Client: The target is the hydrogenase maturation nickel metallochaperone HypA from Actinomycetes.

Target sequence: MTTPLDGNVLAGALANLLVPDPTNLQARCTNCGQVAPIAEAVVYPDAPGLVARCRTCDHVLAAIVDDKDKTYLSLSGLSAIALPK

Starting minibinder sequence: SPYSRKLRKRLIKAYKKLLKKLKKDDPELAQELKDFVKRVKNESERLENGIIFFKVYLQGVAMESKFGKEFLNMAKIAGKLTADEFEKFLNAVN

Backbone model:
């Protein structure tokens, strides 16, 4: 019998995003399937924040929106990110 | 398209209704929402990006507001607009 766990068990895996340059991590575009370093995204640095789009298909991969007290991050266009061990 | 025009009109109505509630209950957030909408209109070089900024902002603020359902409803509608109809929304509320 397997009891589901809470989200605290993700801490170790998610910590692997905290690398010196996270933009070197490989990610997959959910729209076209291209796998590339996040650094290859086309980023639009408007004053409210940043929108990252797939270089191949222009699909929105990620967005960063600055608010007064918080920064909001959306990663909705990435279907996978390859984390180091 | 008539569908996207209908959604724009619904977004305008939802925005004005929410702003009215916020001016009474949380006037600082009301001003922040107005300021953010103005920033999107004035500073977005590409309105398809402006839609994304607006949607992500609304989803973020919804996490901390007692009117979170209203913010999420607006984010949902905004995500379905064309860039042209979003521009008309921005002009109508600014």

Nothing here is measured; the structures and all effects on binding are a model's predictions.

What does G60L+V61E do in the binder's third helix?

Consultant: Computed binding goes down sharply. In the starting template, both positions graze target Y72, and V61 also grazes target D67. The mutant cannot be placed reliably on the target, so crowding by leucine or repulsion between glutamate and that aspartate is only a guess.

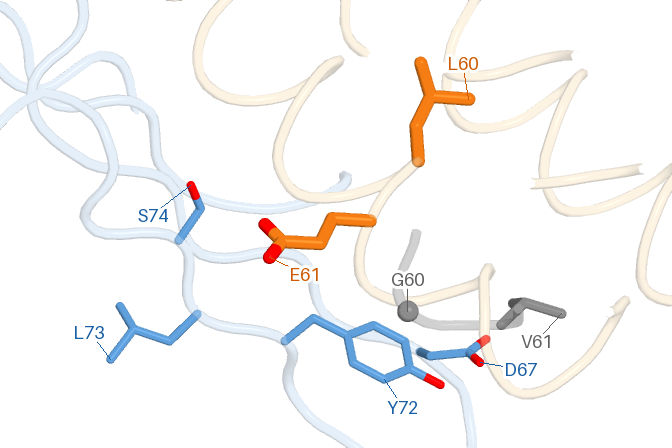
G60L+V61E laid onto the template's pose, with old side chains gray, new ones orange, and target D67, Y72, L73 and S74 blue. Here and below, any dashes link polar atoms that lie close in one sampled model; some don't hold up in repeat predictions, and the text doesn't count them.

Client: What about E32D+I52E, in the second and third helices?

Consultant: This mutant is superior by the score and becomes the template. Binder D32 keeps the salt bridge to target K68 and now rests against it, while the close approach to negatively charged target D67 disappears. Binder E52 lies against target V51 and V60, as isoleucine does. The shorter acid at 32 may ease repulsion, but neither mutation can be credited alone.

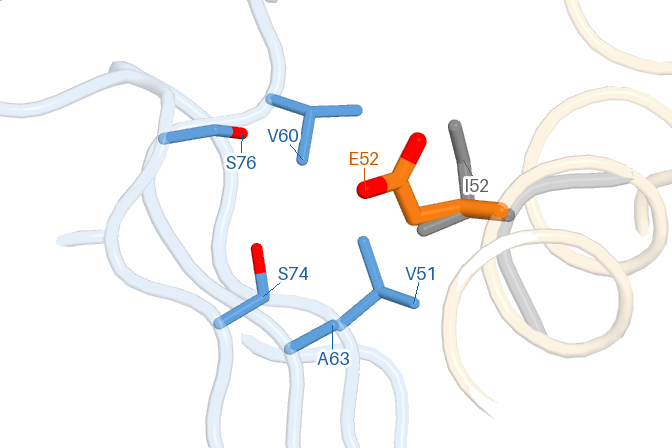
I52E beside target V51, V60, A63, S74 and S76.

Client: And R46E, in the loop between those helices?

Consultant: It is expected to be a weaker binder. The template's R46 hydrogen-bonds to target Y44, forms a salt bridge with target D58 and lies against target R53 despite their shared charge. Glutamate gives all that up and merely brushes target D46, which probably explains the loss.

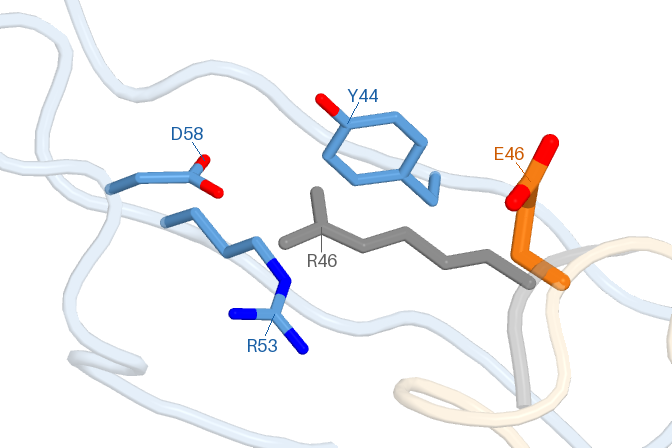
R46E with target Y44, R53 and D58.

Client: How does R46W fare?

Consultant: It underperforms in silico. Tryptophan makes only glancing contact with target Y44 and D46, losing arginine's hydrogen bond and salt bridge. Bulk apparently cannot replace a long side chain with a positive tip.

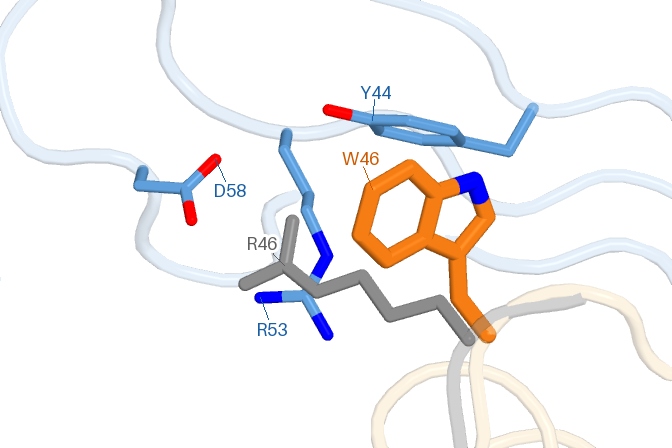
R46W with target Y44, R53 and D58.

Client: What happens with D32Y+S44Y?

Consultant: Computed binding goes down. Binder Y32 touches target D67 and K68 and hydrogen-bonds to the backbone of target D66, but the salt bridge is gone. At binder loop position 44, serine skims target D46 and A47, and tyrosine skims only the former. The lost charge pair is a plausible cause, though either tyrosine could contribute.

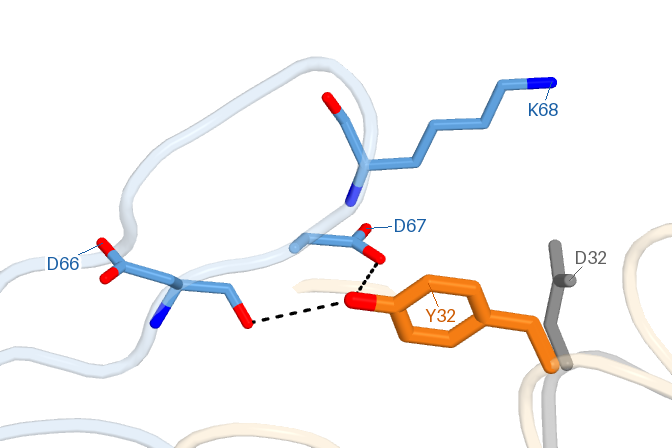
D32Y near target D66, D67 and K68.

Client: And N49F+E64T, both in the third helix?

Consultant: The pair is far inferior by the score. Binder N49 sits against target Y44 and V51 and hydrogen-bonds to target R53; phenylalanine touches target Y44 and R53 but cannot make that bond. Binder T64 loses glutamate's salt bridge to target K70. These polar losses seem to outweigh a new hydrogen bond from binder S44 to target D46.

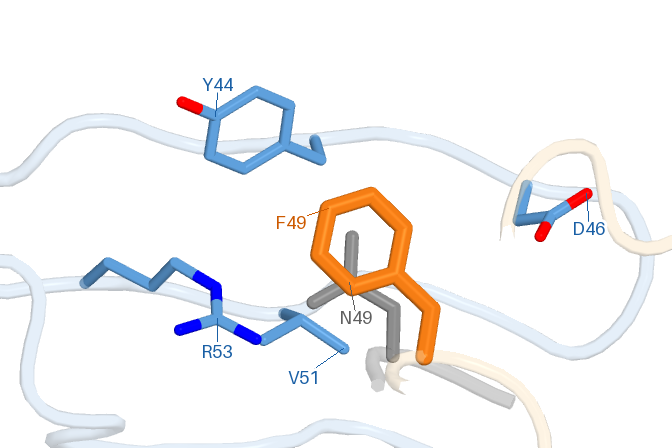
N49F among target Y44, D46, V51 and R53.

Client: What does E28D do in the second helix?

Consultant: Computed binding is essentially unchanged, and the template keeps E28. The shorter aspartate loses the salt bridge to target K68 and finds no lasting partner. That bridge appears dispensable, perhaps because binder D32 pairs with the same lysine.

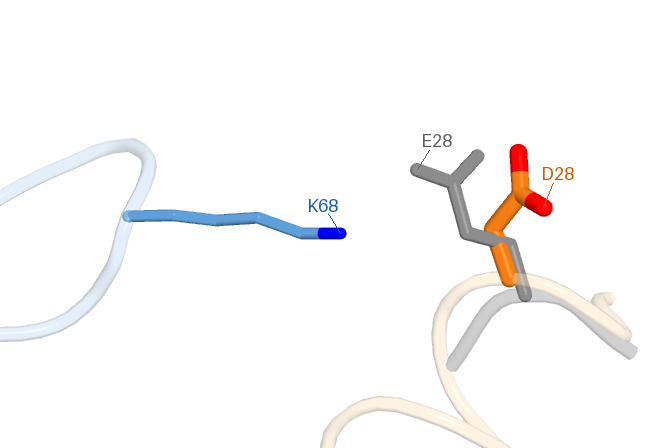
E28D with target K68.

Client: How about R39I+Y57F?

Consultant: It is about level by the score and is not carried forward. In the second helix, binder I39 leans on target P48 just as arginine does. In the third, F57 settles against target D67, whereas tyrosine only grazes target V65 and D67. Neither the charge nor the hydroxyl looks essential, unless their effects cancel.

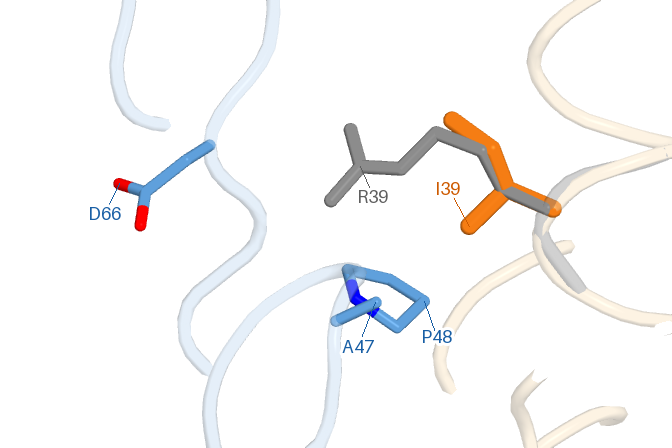
R39I near target A47, P48 and D66.

Client: And D32E+R46D?

Consultant: This mutant underperforms the template in silico. Binder E32 comes close to the like charge of target D67 and touches target K68 without a salt bridge. Aspartate at binder position 46 loses arginine's contacts with target Y44, R53 and D58. That resembles R46E, although both mutations may carry a cost.

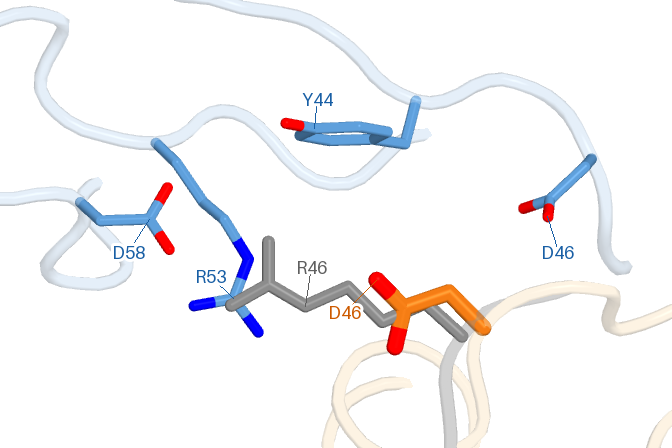
R46D with target Y44, D46, R53 and D58.

Client: What comes of F36G+R46W?

Consultant: A weaker binder is expected. In the second helix, binder F36 covers target P48 and V65, a nonpolar contact that glycine cannot supply. Binder W46 trades arginine's contacts for a backbone hydrogen bond to target D46, and binder R39 gains bonds to the target backbone. Since R46W is inferior by itself, the cost of removing the phenyl ring is uncertain.

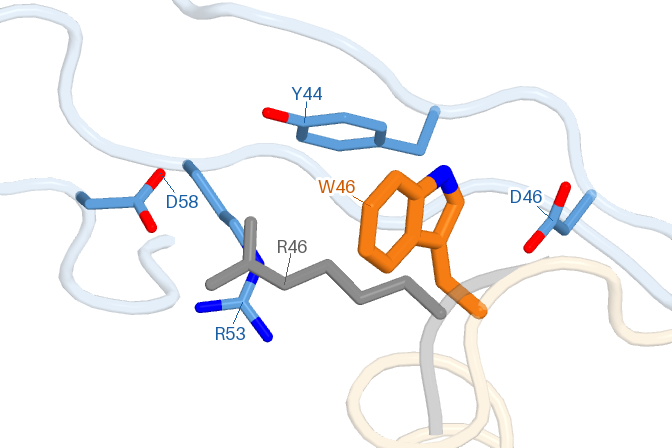
R46W with target Y44, D46, R53 and D58.

Client: What about N49Y+E52G?

Consultant: Computed binding falls steeply. In the template, these neighbours on the third helix together contact target Y44, V51, R53 and V60. The mutant has no dependable bound arrangement, so its contacts are unknown. Tyrosine may be too bulky for the site, and glycine may both remove packing and loosen the helix.

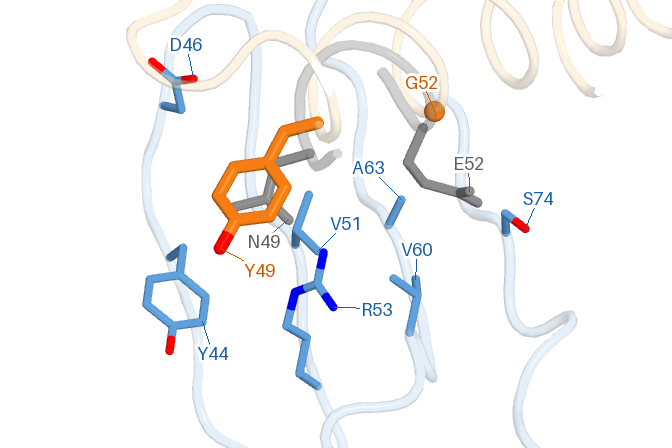
N49Y+E52G with target residues including Y44, V51, R53 and V60.

Client: And N49H+E64D?

Consultant: It is inferior by the score. Binder H49 preserves asparagine's packing and its hydrogen bond to target R53, while binder D64 keeps the salt bridge to target K70 but no longer lies against it. Nearby, binder R46 loses its bridge to target D58, and binder E52 leaves target V51. Disturbed neighbours may therefore matter even when the mutated residues keep their partners.

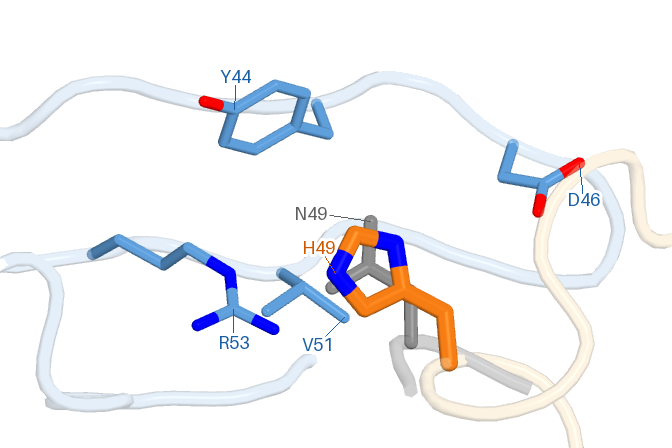
N49H among target Y44, D46, V51 and R53.

Client: What does E43S do, at the end of the second helix?

Consultant: Computed binding goes up, and this mutant becomes the template. Serine keeps glutamate's contact with target A47 and adds a hydrogen bond to target D46. Binder E45 is no longer close to that aspartate, and binder R39 bonds to the backbone of target D66. A small, neutral hydrogen-bond donor probably suits this acidic target loop better than another acid.

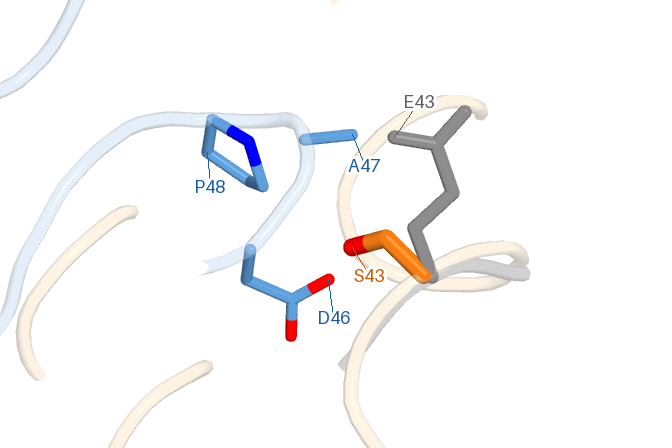
E43S beside target D46, A47 and P48.

Client: How does E52V+M63E compare?

Consultant: It underperforms the new template in silico. Binder V52 touches target V51 and V60, as glutamate does. Farther along the third helix, M63 rests on target Y72, whereas E63 holds no stable contact. Losing methionine's fit against the aromatic ring is a likely cause, though the valine may share responsibility.

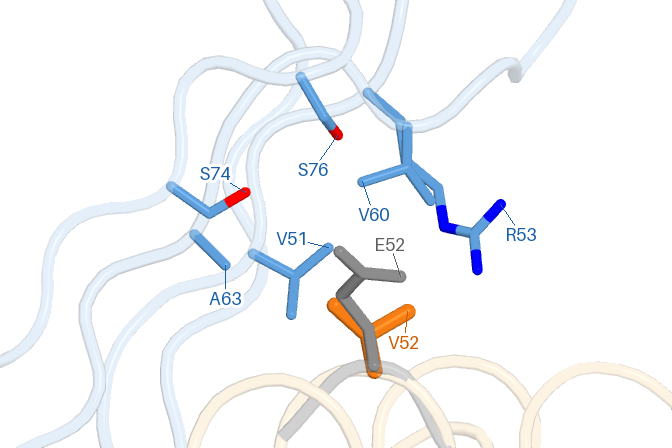
E52V with target residues including V51, R53 and V60.

Client: And R46S?

Consultant: The mutant is expected to bind more weakly. Serine makes no persistent contact, presumably being too short to reach arginine's partners, target Y44, R53 and D58. A new hydrogen bond from binder R39 to the backbone of target A47 does not appear to compensate.

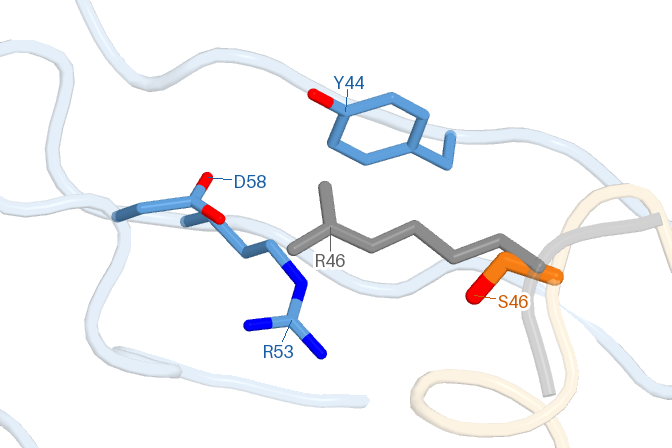
R46S with target Y44, R53 and D58.

Client: What about R46Y+Y57K?

Consultant: By the score, it is inferior. Binder K57 keeps tyrosine's contact with target D67 and adds a salt bridge there. However, binder Y46 only leans on target Y44, without arginine's polar bonds, and binder D32 loses its bridge to target K68. The new charge pair seems insufficient to offset those losses.

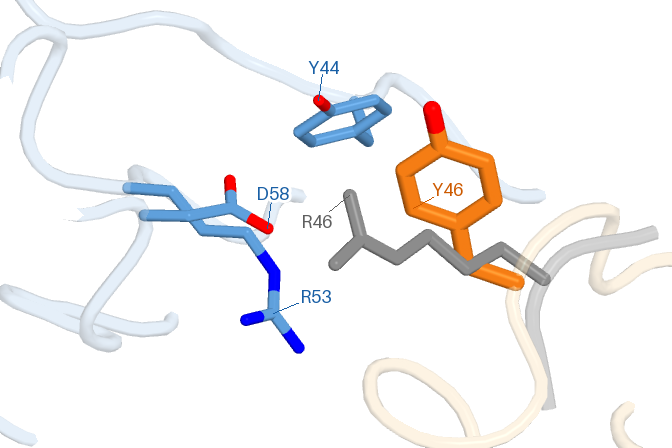
R46Y with target Y44, R53 and D58.

Client: What happens with E45K+F53L?

Consultant: It outperforms the template in silico and replaces it. In the third helix, binder L53 keeps phenylalanine's contacts with target G49, V51 and V65 but drops target D46, P48 and L50. Binder V40 now meets target P48, and binder Y57 shifts from target D67 to V65. In the binder's loop, K45 only brushes target D46, as glutamate does. Leucine may let the helices settle differently, and lysine may suit the nearby acid, but their effects cannot be separated.

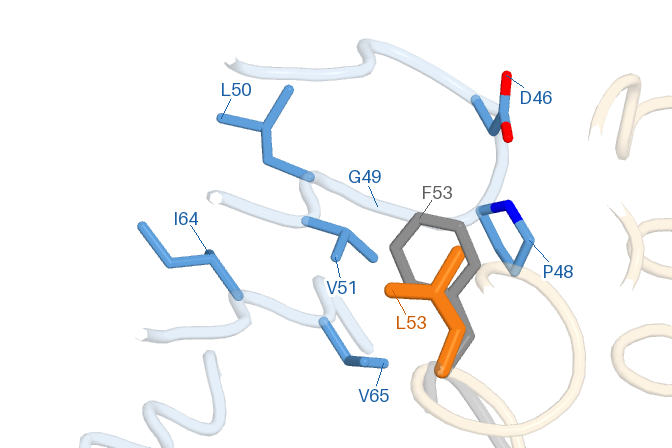
F53L with target residues including P48, G49, V51 and V65.

Client: And G60L by itself?

Consultant: It is expected to be a much weaker binder. Leucine presses against target Y72, which glycine scarcely reaches, but binder M63 loses that tyrosine and binder Y57 loses target V65. Glycine probably leaves room for the helix to lie close. This could also account for G60L+V61E, leaving the effect of V61E unresolved.

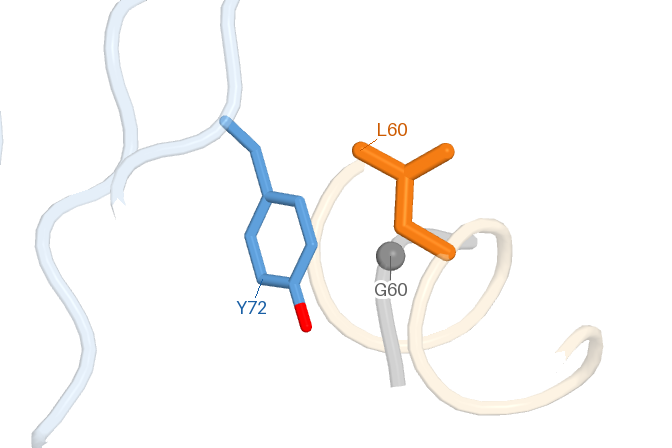
G60L beside target Y72.

Client: What does E64Q do?

Consultant: Computed binding holds roughly steady, and the template keeps E64. Glutamine still lies along target K70 without the salt bridge, suggesting that reach and packing matter more here than charge.

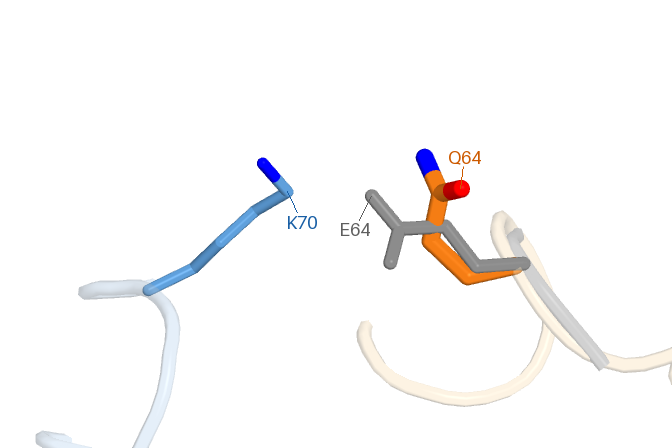
E64Q beside target K70.

Client: Which design is best overall?

Consultant: The template carrying E32D+E43S+E45K+I52E+F53L. It is far superior to the start by the score, and its interface is predicted with confidence.

Final sequence: SPYSRKLRKRLIKAYKKLLKKLKKDDPELAQDLKDFVKRVKNSSKRLENGIELFKVYLQGVAMESKFGKEFLNMAKIAGKLTADEFEKFLNAVN

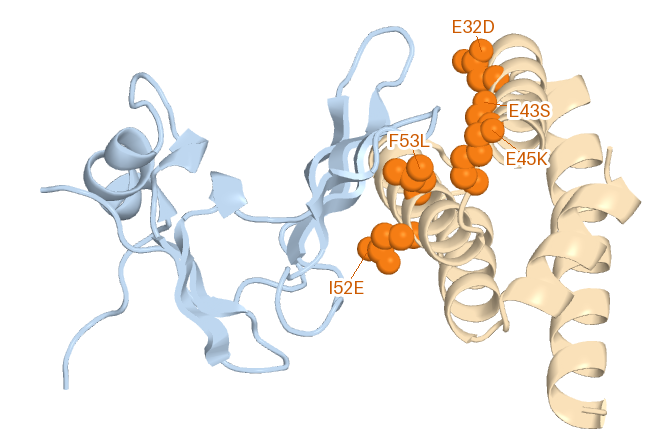
The whole final complex, with the target pale blue, the binder pale orange and side chains that differ from the start as orange spheres.

Client: So what does this target want from a binder?

Consultant: The predictions favor arginine at binder position 46, reaching target Y44, R53 and D58, and glycine at 60, facing target Y72. Single mutations support both. Paired mutations suggest keeping a compact hydrogen-bonding asparagine at 49 and a nonpolar methionine at 63. Binder F36, V40, L53, V56 and Y57 provide hydrophobic cover for target P48, V51 and V65, though their individual contributions are unknown.

Around that core, the favored binder has a small polar serine at 43 and a long polar side chain, glutamate or glutamine, at 64. Its D32, facing target K68, is favored together with E52, and its K45 together with L53. The reasons remain tentative: in the final complex, binder S43 lacks its hydrogen bond and binder D32 is again near target D67.

The predictions argue against replacing binder R46 or adding bulk at 60 and, less firmly, against rings at 49 or an acid at 63. They also discourage gaining a new contact at the expense of its neighbours' contacts.